Redesigning an antibody against a CRM domain protein

The starting design was an antibody Fv modelled against a CRM domain-containing protein from Bacillales, lying across the target's helices and an adjoining strand. All structures and outcomes here were computed, with a prediction rather than an assay deciding each comparison.

Target sequence: MLTATQKRFLRKEAHNIQPIFQVGKGSVSPNLIIQVKEALEARELIKISILQNCEEDKQTVAEKISSRTGADIVQVIGRTIILYKTSVNKQQIKLP

Starting design: VH: DVKLQESGGGLVQPGGSLKLSCAASGFTFSSGQMSWVRQTPEKRLEWVAYITLYGGTTYYPDTVKGRFTISRDNAKNTLYLQMNSLKEDTAMYYCARYNNTGGDFYYMDVWGAGTTVTVSS VL: DIQMTQSPSSLSASLGGKVTITCKASQDIDKYLAWYQHKPGKGPRLLIHYDNKRAPGIPSRFSGSGSGRDYSFSISNLEPEDIATYYCLQLDFLNTFGGGTKLEIK

The two are predicted to dock like this:
Amino acid sequence: MLTATQKRFLRKEAHNIQPIFQVGKGSVSPNLIIQVKEALEARELIKISILQNCEEDKQTVAEKISSRTGADIVQVIGRTIILYKTSVNKQQIKLP
Amino acid sequence: DVKLQESGGGLVQPGGSLKLSCAASGFTFSSGQMSWVRQTPEKRLEWVAYITLYGGTTYYPDTVKGRFTISRDNAKNTLYLQMNSLKEDTAMYYCARYNNTGGDFYYMDVWGAGTTVTVSS
Amino acid sequence: DIQMTQSPSSLSASLGGKVTITCKASQDIDKYLAWYQHKPGKGPRLLIHYDNKRAPGIPSRFSGSGSGRDYSFSISNLEPEDIATYYCLQLDFLNTFGGGTKLEIK
Repeated sequence: MLTATQKRFLRKEAHNIQPIFQVGKGSVSPNLIIQVKEALEARELIKISILQNCEEDKQTVAEKISSRTGADIVQVIGRTIILYKTSVNKQQIKLP
Repeated sequence: DVKLQESGGGLVQPGGSLKLSCAASGFTFSSGQMSWVRQTPEKRLEWVAYITLYGGTTYYPDTVKGRFTISRDNAKNTLYLQMNSLKEDTAMYYCARYNNTGGDFYYMDVWGAGTTVTVSS
Repeated sequence: DIQMTQSPSSLSASLGGKVTITCKASQDIDKYLAWYQHKPGKGPRLLIHYDNKRAPGIPSRFSGSGSGRDYSFSISNLEPEDIATYYCLQLDFLNTFGGGTKLEIK
């Protein structure tokens, strides 16, 4: 399980990462989930922004993405979701 | 081949605690999310806990939130459910593995045979 | 929470016949729905996922369809092994099972 120290480390690592996906009016789509899974495998730590026209609240959006991808929610802050999932094939981030 | 086996069920008094285990074999345990699901005496199925591949994120329904804790030890291929402050929790408890290999789909595809928890004065 | 209303609660049908079970969600679940078979002494068995996709090894006489809030599950050419209780499960947000349908075969 991710520890409090590991979550703090991941939040720090994510500070300068730019969002690579946007969640808009259609909320969490099947195509978004496929892309998020691929991005997590490639990068392990990603940031998703929630557009102002998104119908669902940010916690619901984060929980849907987390549950469907298996990724851990590192942080939900402002209009941003930070997700982590260790890569099966190419582990890059070493957790403390 | 692919197998999940629950254990740790039994008789417990109201307000008591119990820890369930689920042993996994025949597949890569760390490759999938896991859940606990219970069948009530009324034959209703109720999901009670969810955990991500490495345990960093967990979800619970309001009925058990704050009382139940799901955890996993991937080195031991074992899933756990710590149940505290037991009350209307009599049920058959199942562990289940999620299959998350097909694009955006996920579903609980492998289940154990269950372990019974009875909460009785 | 998303509520699931499953109908009917019980069915009786003849061998070789066809039955249909429905589930209605309290909100749009975008086809994130699965169907399970449950027999005493065993864990539930996945039959259908994502509305209409059969799990591996499940024969084509099991089928699902639907969209939005409304979903149906059918078993054709009923066999004695189909005596069981059937449940829908929504997986759009968290997990909610329908109330179940007990199937008996005369």

Numbering runs sequentially along each chain, not by an antibody scheme. The heavy chain's CDR-H2 loop lay against target Gly70 and Asp72 and reached the target's N-terminus, while CDR-H3 touched target Pro30, Lys37, Ser67 and Arg68. The light chain met the helical stretch from target Thr60 to Arg68. Each round made one or two replacements in the best design so far, called the reference.

1. Light Lys31 to Asn changed a CDR-L1 residue with no steady hold on the target. The variant scored level with the reference and was not kept. Asn made no steady contact either, which suggests that this position contributed little.

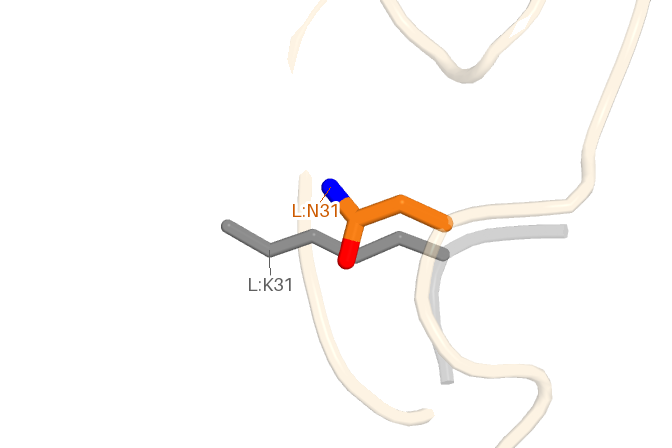
Light Lys31 to Asn, with no target residue near enough to draw; close-ups show old side chains in gray, new ones in orange and target residues in blue. These views use one predicted model apiece and draw its polar contacts as dashes; the text goes by what most predictions agree on, which may be fewer bonds.

2. Heavy Gly56 to Asp came with heavy Asp104 to Glu. The glycine backbone had hydrogen-bonded to target Lys7 and Asp72, and the aspartate had rested against target Pro30 and Ile33. The pair scored below the reference. No reliable pose emerged. An acid beside target Asp72 may have been unwelcome, but the two effects could not be separated.

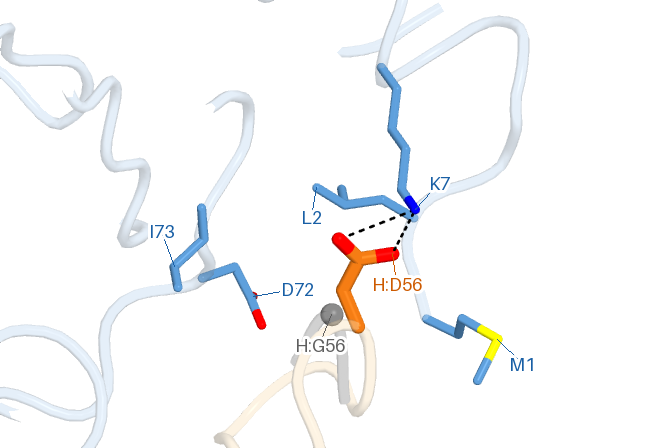
Heavy Gly56 to Asp, with target Met1, Leu2, Lys7, Asp72 and Ile73.

3. Heavy Tyr54 to Asp replaced a CDR-H2 residue that touched target Thr86 and shared a backbone hydrogen bond with target Met1. This design scored far below the reference. It could not be placed with confidence, so repulsion from nearby target Asp72 is only a plausible explanation.

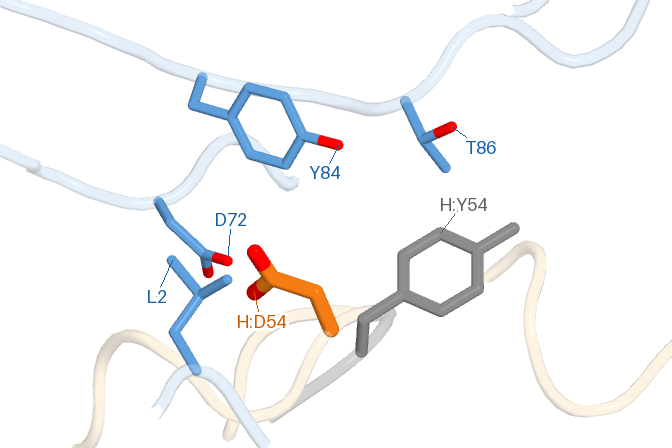
Heavy Tyr54 to Asp, laid onto the earlier pose, with target Leu2, Asp72, Tyr84 and Thr86.

4. Heavy Tyr54 to Asn was paired with light Tyr32 to Arg. The first tyrosine had contacted target Met1 and Thr86; the second had leaned on target Arg68 and hydrogen-bonded to it. The result scored far above the reference, and both replacements were carried forward. Heavy Asn54 nestled against target Leu2 and Tyr84, paired backbones with Leu2 and hydrogen-bonded to target Thr86. Neighboring heavy Leu53 gained a backbone bond to target Gly70. Light Arg32 lay against target Arg68 despite their like charges. A small, neutral residue may have seated CDR-H2 better, though neither replacement was tested alone.

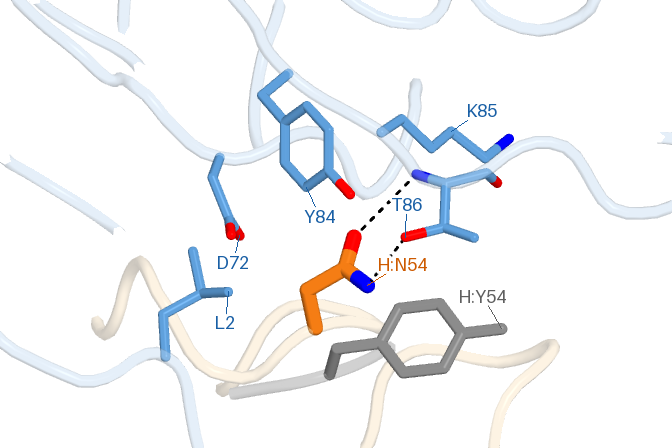
Heavy Tyr54 to Asn, with target Leu2, Asp72, Tyr84, Lys85 and Thr86.

5. Heavy Leu53 to Lys put a charge where leucine had touched target Gly70 and Lys85. It scored far below the reference. Lysine still met target Lys85 and bonded to the backbone of target Thr86, but lost Gly70, while heavy Gln33 and Tyr50 let go of target Ser67. The long, charged side chain probably unsettled the loop and its neighbors.

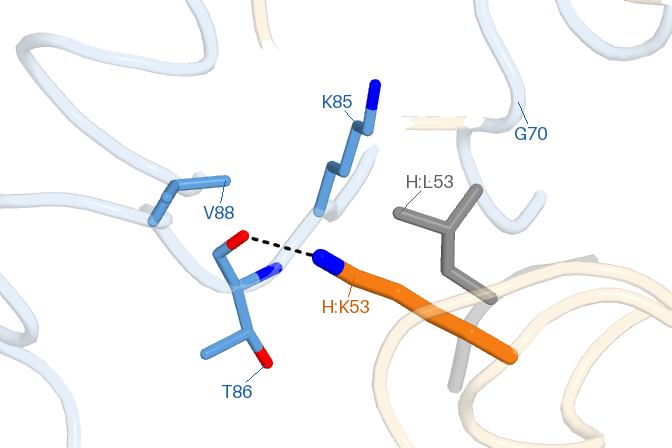
Heavy Leu53 to Lys, with target Gly70, Lys85, Thr86 and Val88.

6. Heavy Gly55 to Glu added a side chain where CDR-H2 only grazed target Met1, Leu2 and Asp72. The variant scored far below the reference and gave no trustworthy pose. Glycine allows tight turns that other residues resist, so backbone strain, crowding or repulsion from target Asp72 could each have contributed.

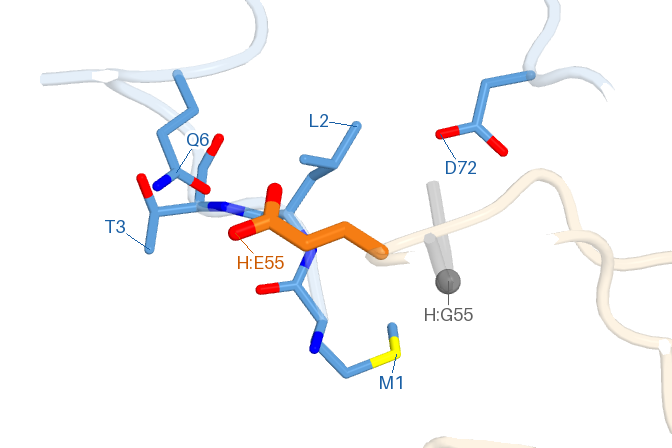
Heavy Gly55 to Glu, laid onto the earlier pose, with target Met1, Leu2, Thr3, Gln6 and Asp72.

7. Heavy Leu53 to Pro replaced the leucine that lay against target Gly70 and Lys85 and bonded to the Gly70 backbone. Scoring above the reference, this design took its place. Proline stayed against target Gly70 without the hydrogen bond, and heavy Thr52 and Asn54 also lost contacts. The contacts do not explain the gain; perhaps the rigid ring held the loop in a suitable shape.

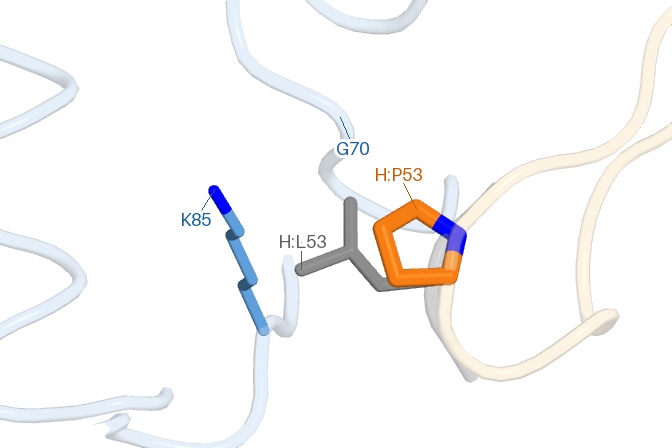
Heavy Leu53 to Pro, with target Gly70 and Lys85.

8. Light Leu94 to Arg altered a CDR-L3 residue that had no lasting target contact. It scored above the reference and was carried forward. Arginine lay along target Glu63 and formed a salt bridge with it. Light Phe93 also met that glutamate and heavy Ile51 reached target Met1, although hydrogen bonds to target Ser66 and Ser67 disappeared. The new charge pair likely outweighed those losses.

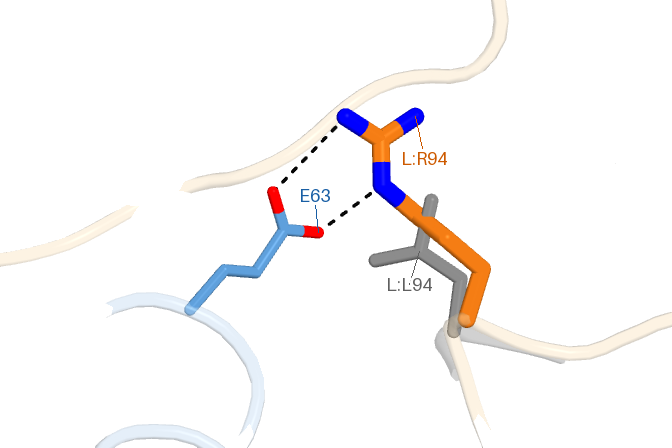
Light Leu94 to Arg, with target Glu63.

9. Heavy Asn54 to Thr exchanged the residue bonded to target Thr86 and the backbone of target Leu2. The two designs scored about the same, so Asn stayed. Threonine kept the backbone bond and hydrogen-bonded to target Asp72 instead of Thr86, apparently an even trade between small, neutral polar residues.

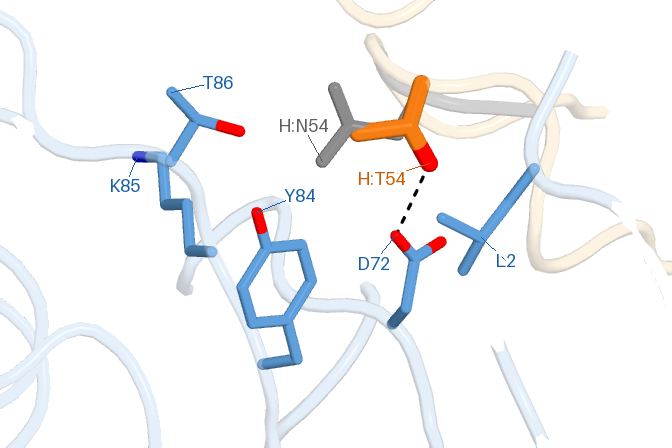
Heavy Asn54 to Thr, with target Leu2, Asp72, Tyr84, Lys85 and Thr86.

10. Heavy Tyr59 to Val and light Arg94 to Gly shortened two residues that touched target Glu63, the arginine through a salt bridge. Together they scored far below the reference. Neither new residue held the target, light Phe93 left Glu63, and heavy Thr57 lost its bonds to target Asp72. Uncovering the glutamate probably hurt, though each replacement's share is unknown.

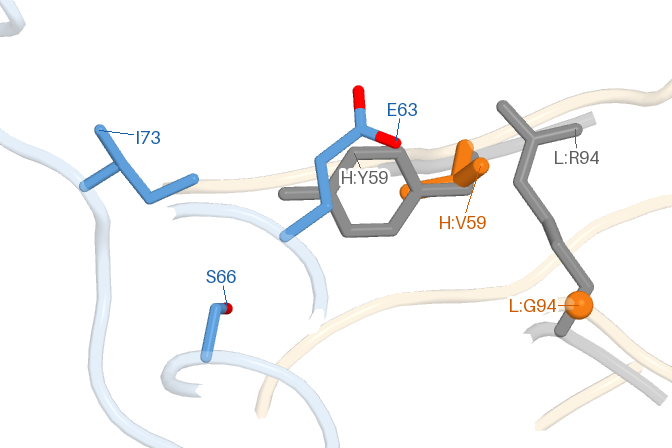
Heavy Tyr59 to Val and light Arg94 to Gly, with target Glu63, Ser66 and Ile73.

11. Light Arg94 to Lys swapped the salt-bridge partner of target Glu63 for another positive residue. The design scored below the reference. Lysine only brushed the glutamate, and hydrogen bonds gained by the heavy chain did not compensate. Arginine's longer reach and broad, flat tip seemed to matter beyond charge alone.

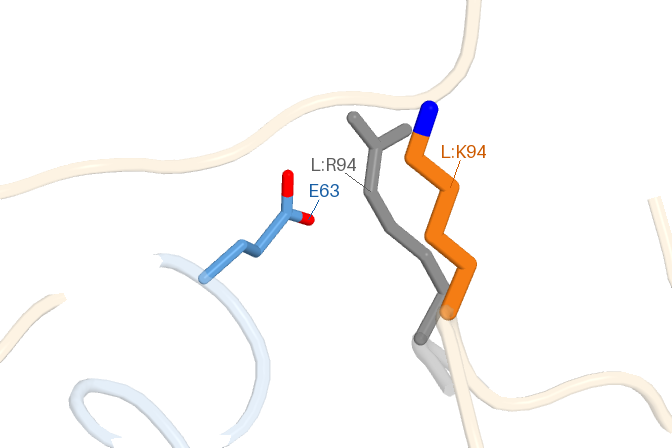
Light Arg94 to Lys, with target Glu63.

12. Heavy Gly103 to Leu changed a CDR-H3 residue whose backbone hydrogen-bonded to target Lys37. It scored on a par with the reference and was not retained. Leucine gave up that bond and settled against target Ile34, so a hydrophobic contact may have offset a polar one.

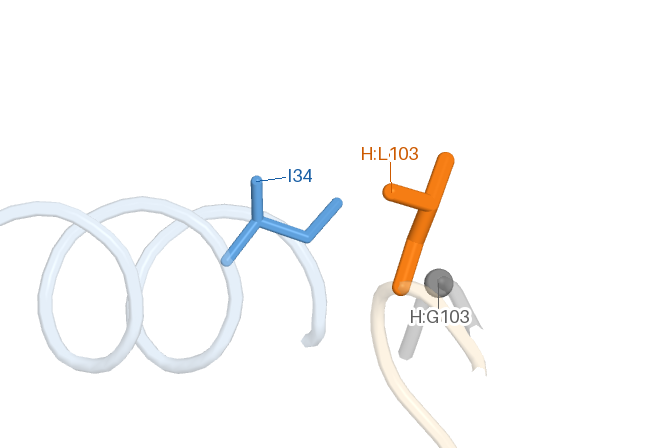
Heavy Gly103 to Leu, with target Ile34.

13. Heavy Tyr106 to Arg accompanied light Arg32 to Gly. Both old residues had pressed against target Arg68, and the tyrosine also against target Ser67. The combination scored far below the reference. The pose shifted: heavy Arg106 bonded to target Ser66, Ser67 and Ala71, light Gly32 had no steady partner, and heavy Phe105 met target Arg68 instead. Contacts with target Met1 and Lys37 were lost. Removing both neighbors of target Arg68 may have dislodged the binder.

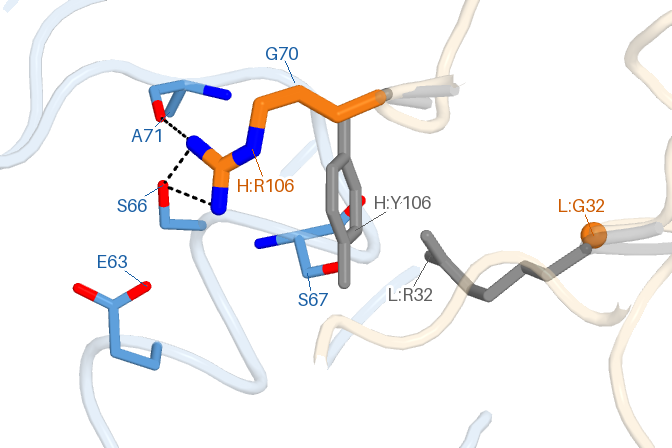
Heavy Tyr106 to Arg and light Arg32 to Gly, with the old binder laid onto the new pose beside target Glu63, Ser66, Ser67, Gly70 and Ala71.

14. Heavy Tyr106 to Ile was combined with heavy Met108 to Leu. The tyrosine had covered target Ser67 and Arg68, while the methionine had no consistent contact. The variant scored level with the reference, which stood. Isoleucine still touched target Arg68 and leucine stayed off the target, suggesting that this packing did not require an aromatic ring.

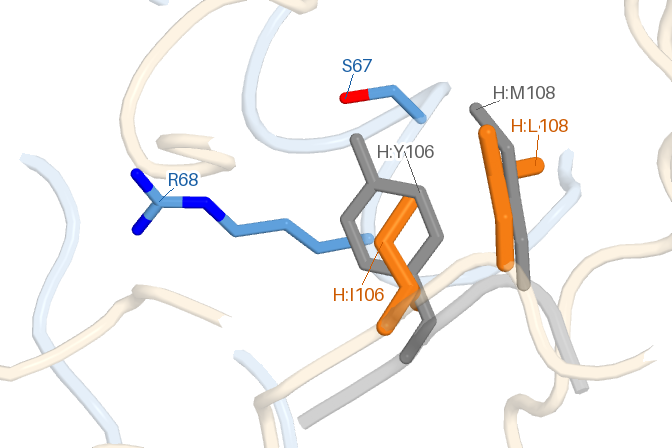
Heavy Tyr106 to Ile and heavy Met108 to Leu, with target Ser67 and Arg68.

15. Heavy Thr57 to Arg came with light Arg32 to Tyr. The threonine had hydrogen-bonded to target Asp72 and the backbone of target Ile73, and the arginine had lain against target Arg68. This pair scored far below the reference. Heavy Arg57 kept the Ile73 bond but merely touched Asp72, heavy Gly56 lost target Lys7, and light Tyr32 bonded to target Arg68. Losing the bonds to Asp72 is a likely cause, though the light replacement may have contributed.

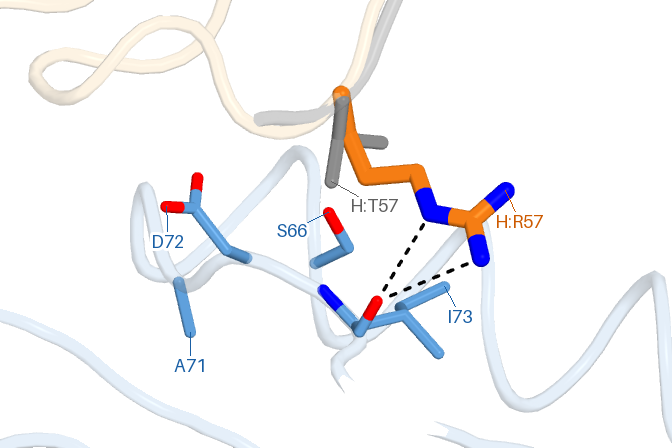
Heavy Thr57 to Arg, with target Ser66, Ala71, Asp72 and Ile73.

16. Heavy Asn54 to Asp was joined by light Arg32 to Tyr. The asparagine had bonded to target Leu2 and Thr86, and the arginine had flanked target Arg68. The result scored below the reference. Both new residues kept those partners, but heavy Asp54 sat close to the like charge of target Asp72, which lost its bonds to heavy Thr57. Repulsion would also fit round 3, although this round did not isolate it.

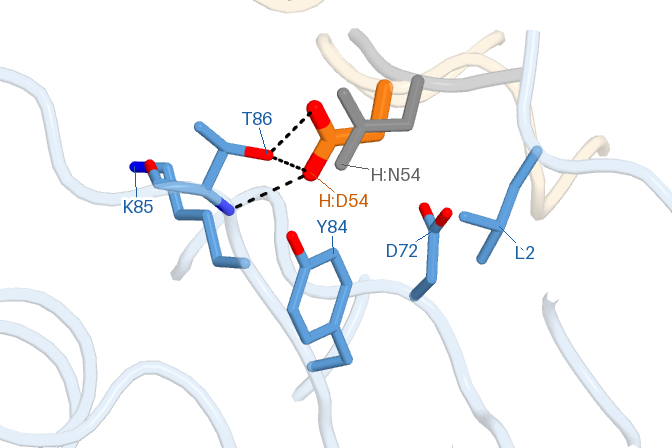
Heavy Asn54 to Asp, with target Leu2, Asp72, Tyr84, Lys85 and Thr86.

17. Heavy Gly102 to Tyr enlarged a CDR-H3 residue that only skimmed target Lys37. It scored about even with the reference and was not adopted. The ring found no steady target contact, which probably explains the lack of effect.

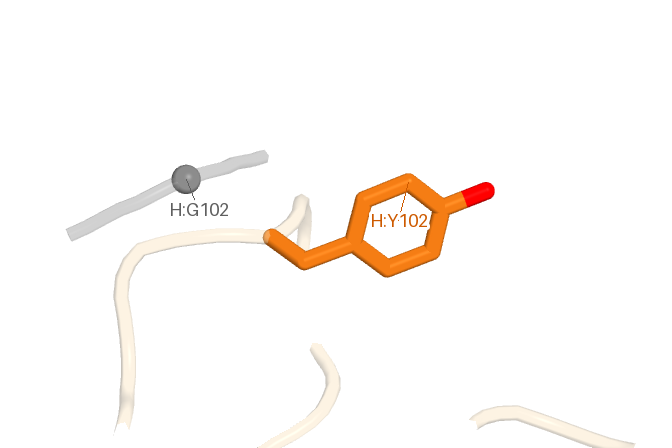
Heavy Gly102 to Tyr, with no target residue near enough to draw.

The best design overall came from round 8 and carried heavy Leu53 to Pro, heavy Tyr54 to Asn, light Tyr32 to Arg and light Leu94 to Arg. It scored far above the start, and its interface was predicted with confidence.

Final design: VH: DVKLQESGGGLVQPGGSLKLSCAASGFTFSSGQMSWVRQTPEKRLEWVAYITPNGGTTYYPDTVKGRFTISRDNAKNTLYLQMNSLKEDTAMYYCARYNNTGGDFYYMDVWGAGTTVTVSS VL: DIQMTQSPSSLSASLGGKVTITCKASQDIDKRLAWYQHKPGKGPRLLIHYDNKRAPGIPSRFSGSGSGRDYSFSISNLEPEDIATYYCLQLDFRNTFGGGTKLEIK

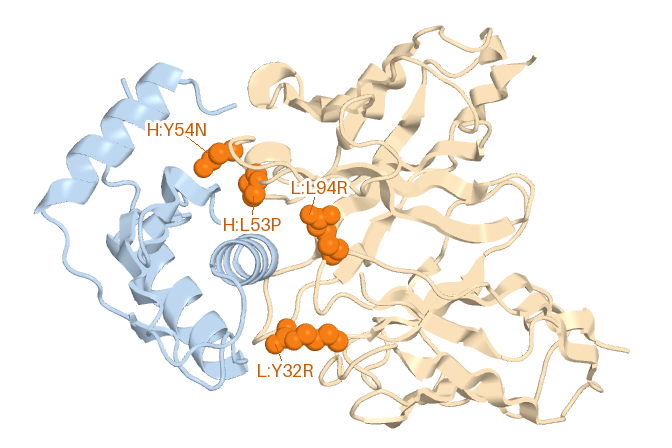
The whole final complex, with the target in pale blue, the binder in pale orange and side chains that differ from the start as orange spheres.

The predictions favor a compact, uncharged CDR-H2 against target Gly70, Asp72 and the N-terminus. That means Pro at heavy 53, a small neutral polar residue such as Asn or Thr at heavy 54, glycines retained at heavy 55 and 56, and Thr at heavy 57 to hydrogen-bond with target Asp72. Every design with an acid at heavy 54, 55 or 56 scored below its reference, as did those with Lys at heavy 53 or Arg at heavy 57, though several carried a second replacement.

Along the helix, the predictions favor Arg over Lys or Leu at light 94 to pair with target Glu63, with heavy Tyr59 and light Phe93 alongside. Target Arg68 appears best held by the salt bridge from light Asp92 and packing from Tyr or Ile at heavy 106. Light Arg32 belongs to that arrangement, but its own value was never isolated. Light 31 and heavy 102, 103 and 108 tolerated what was tried. For predicted binding, the main things to avoid are negative charge near target Asp72 and stripping away the side chains around target Glu63 and Arg68.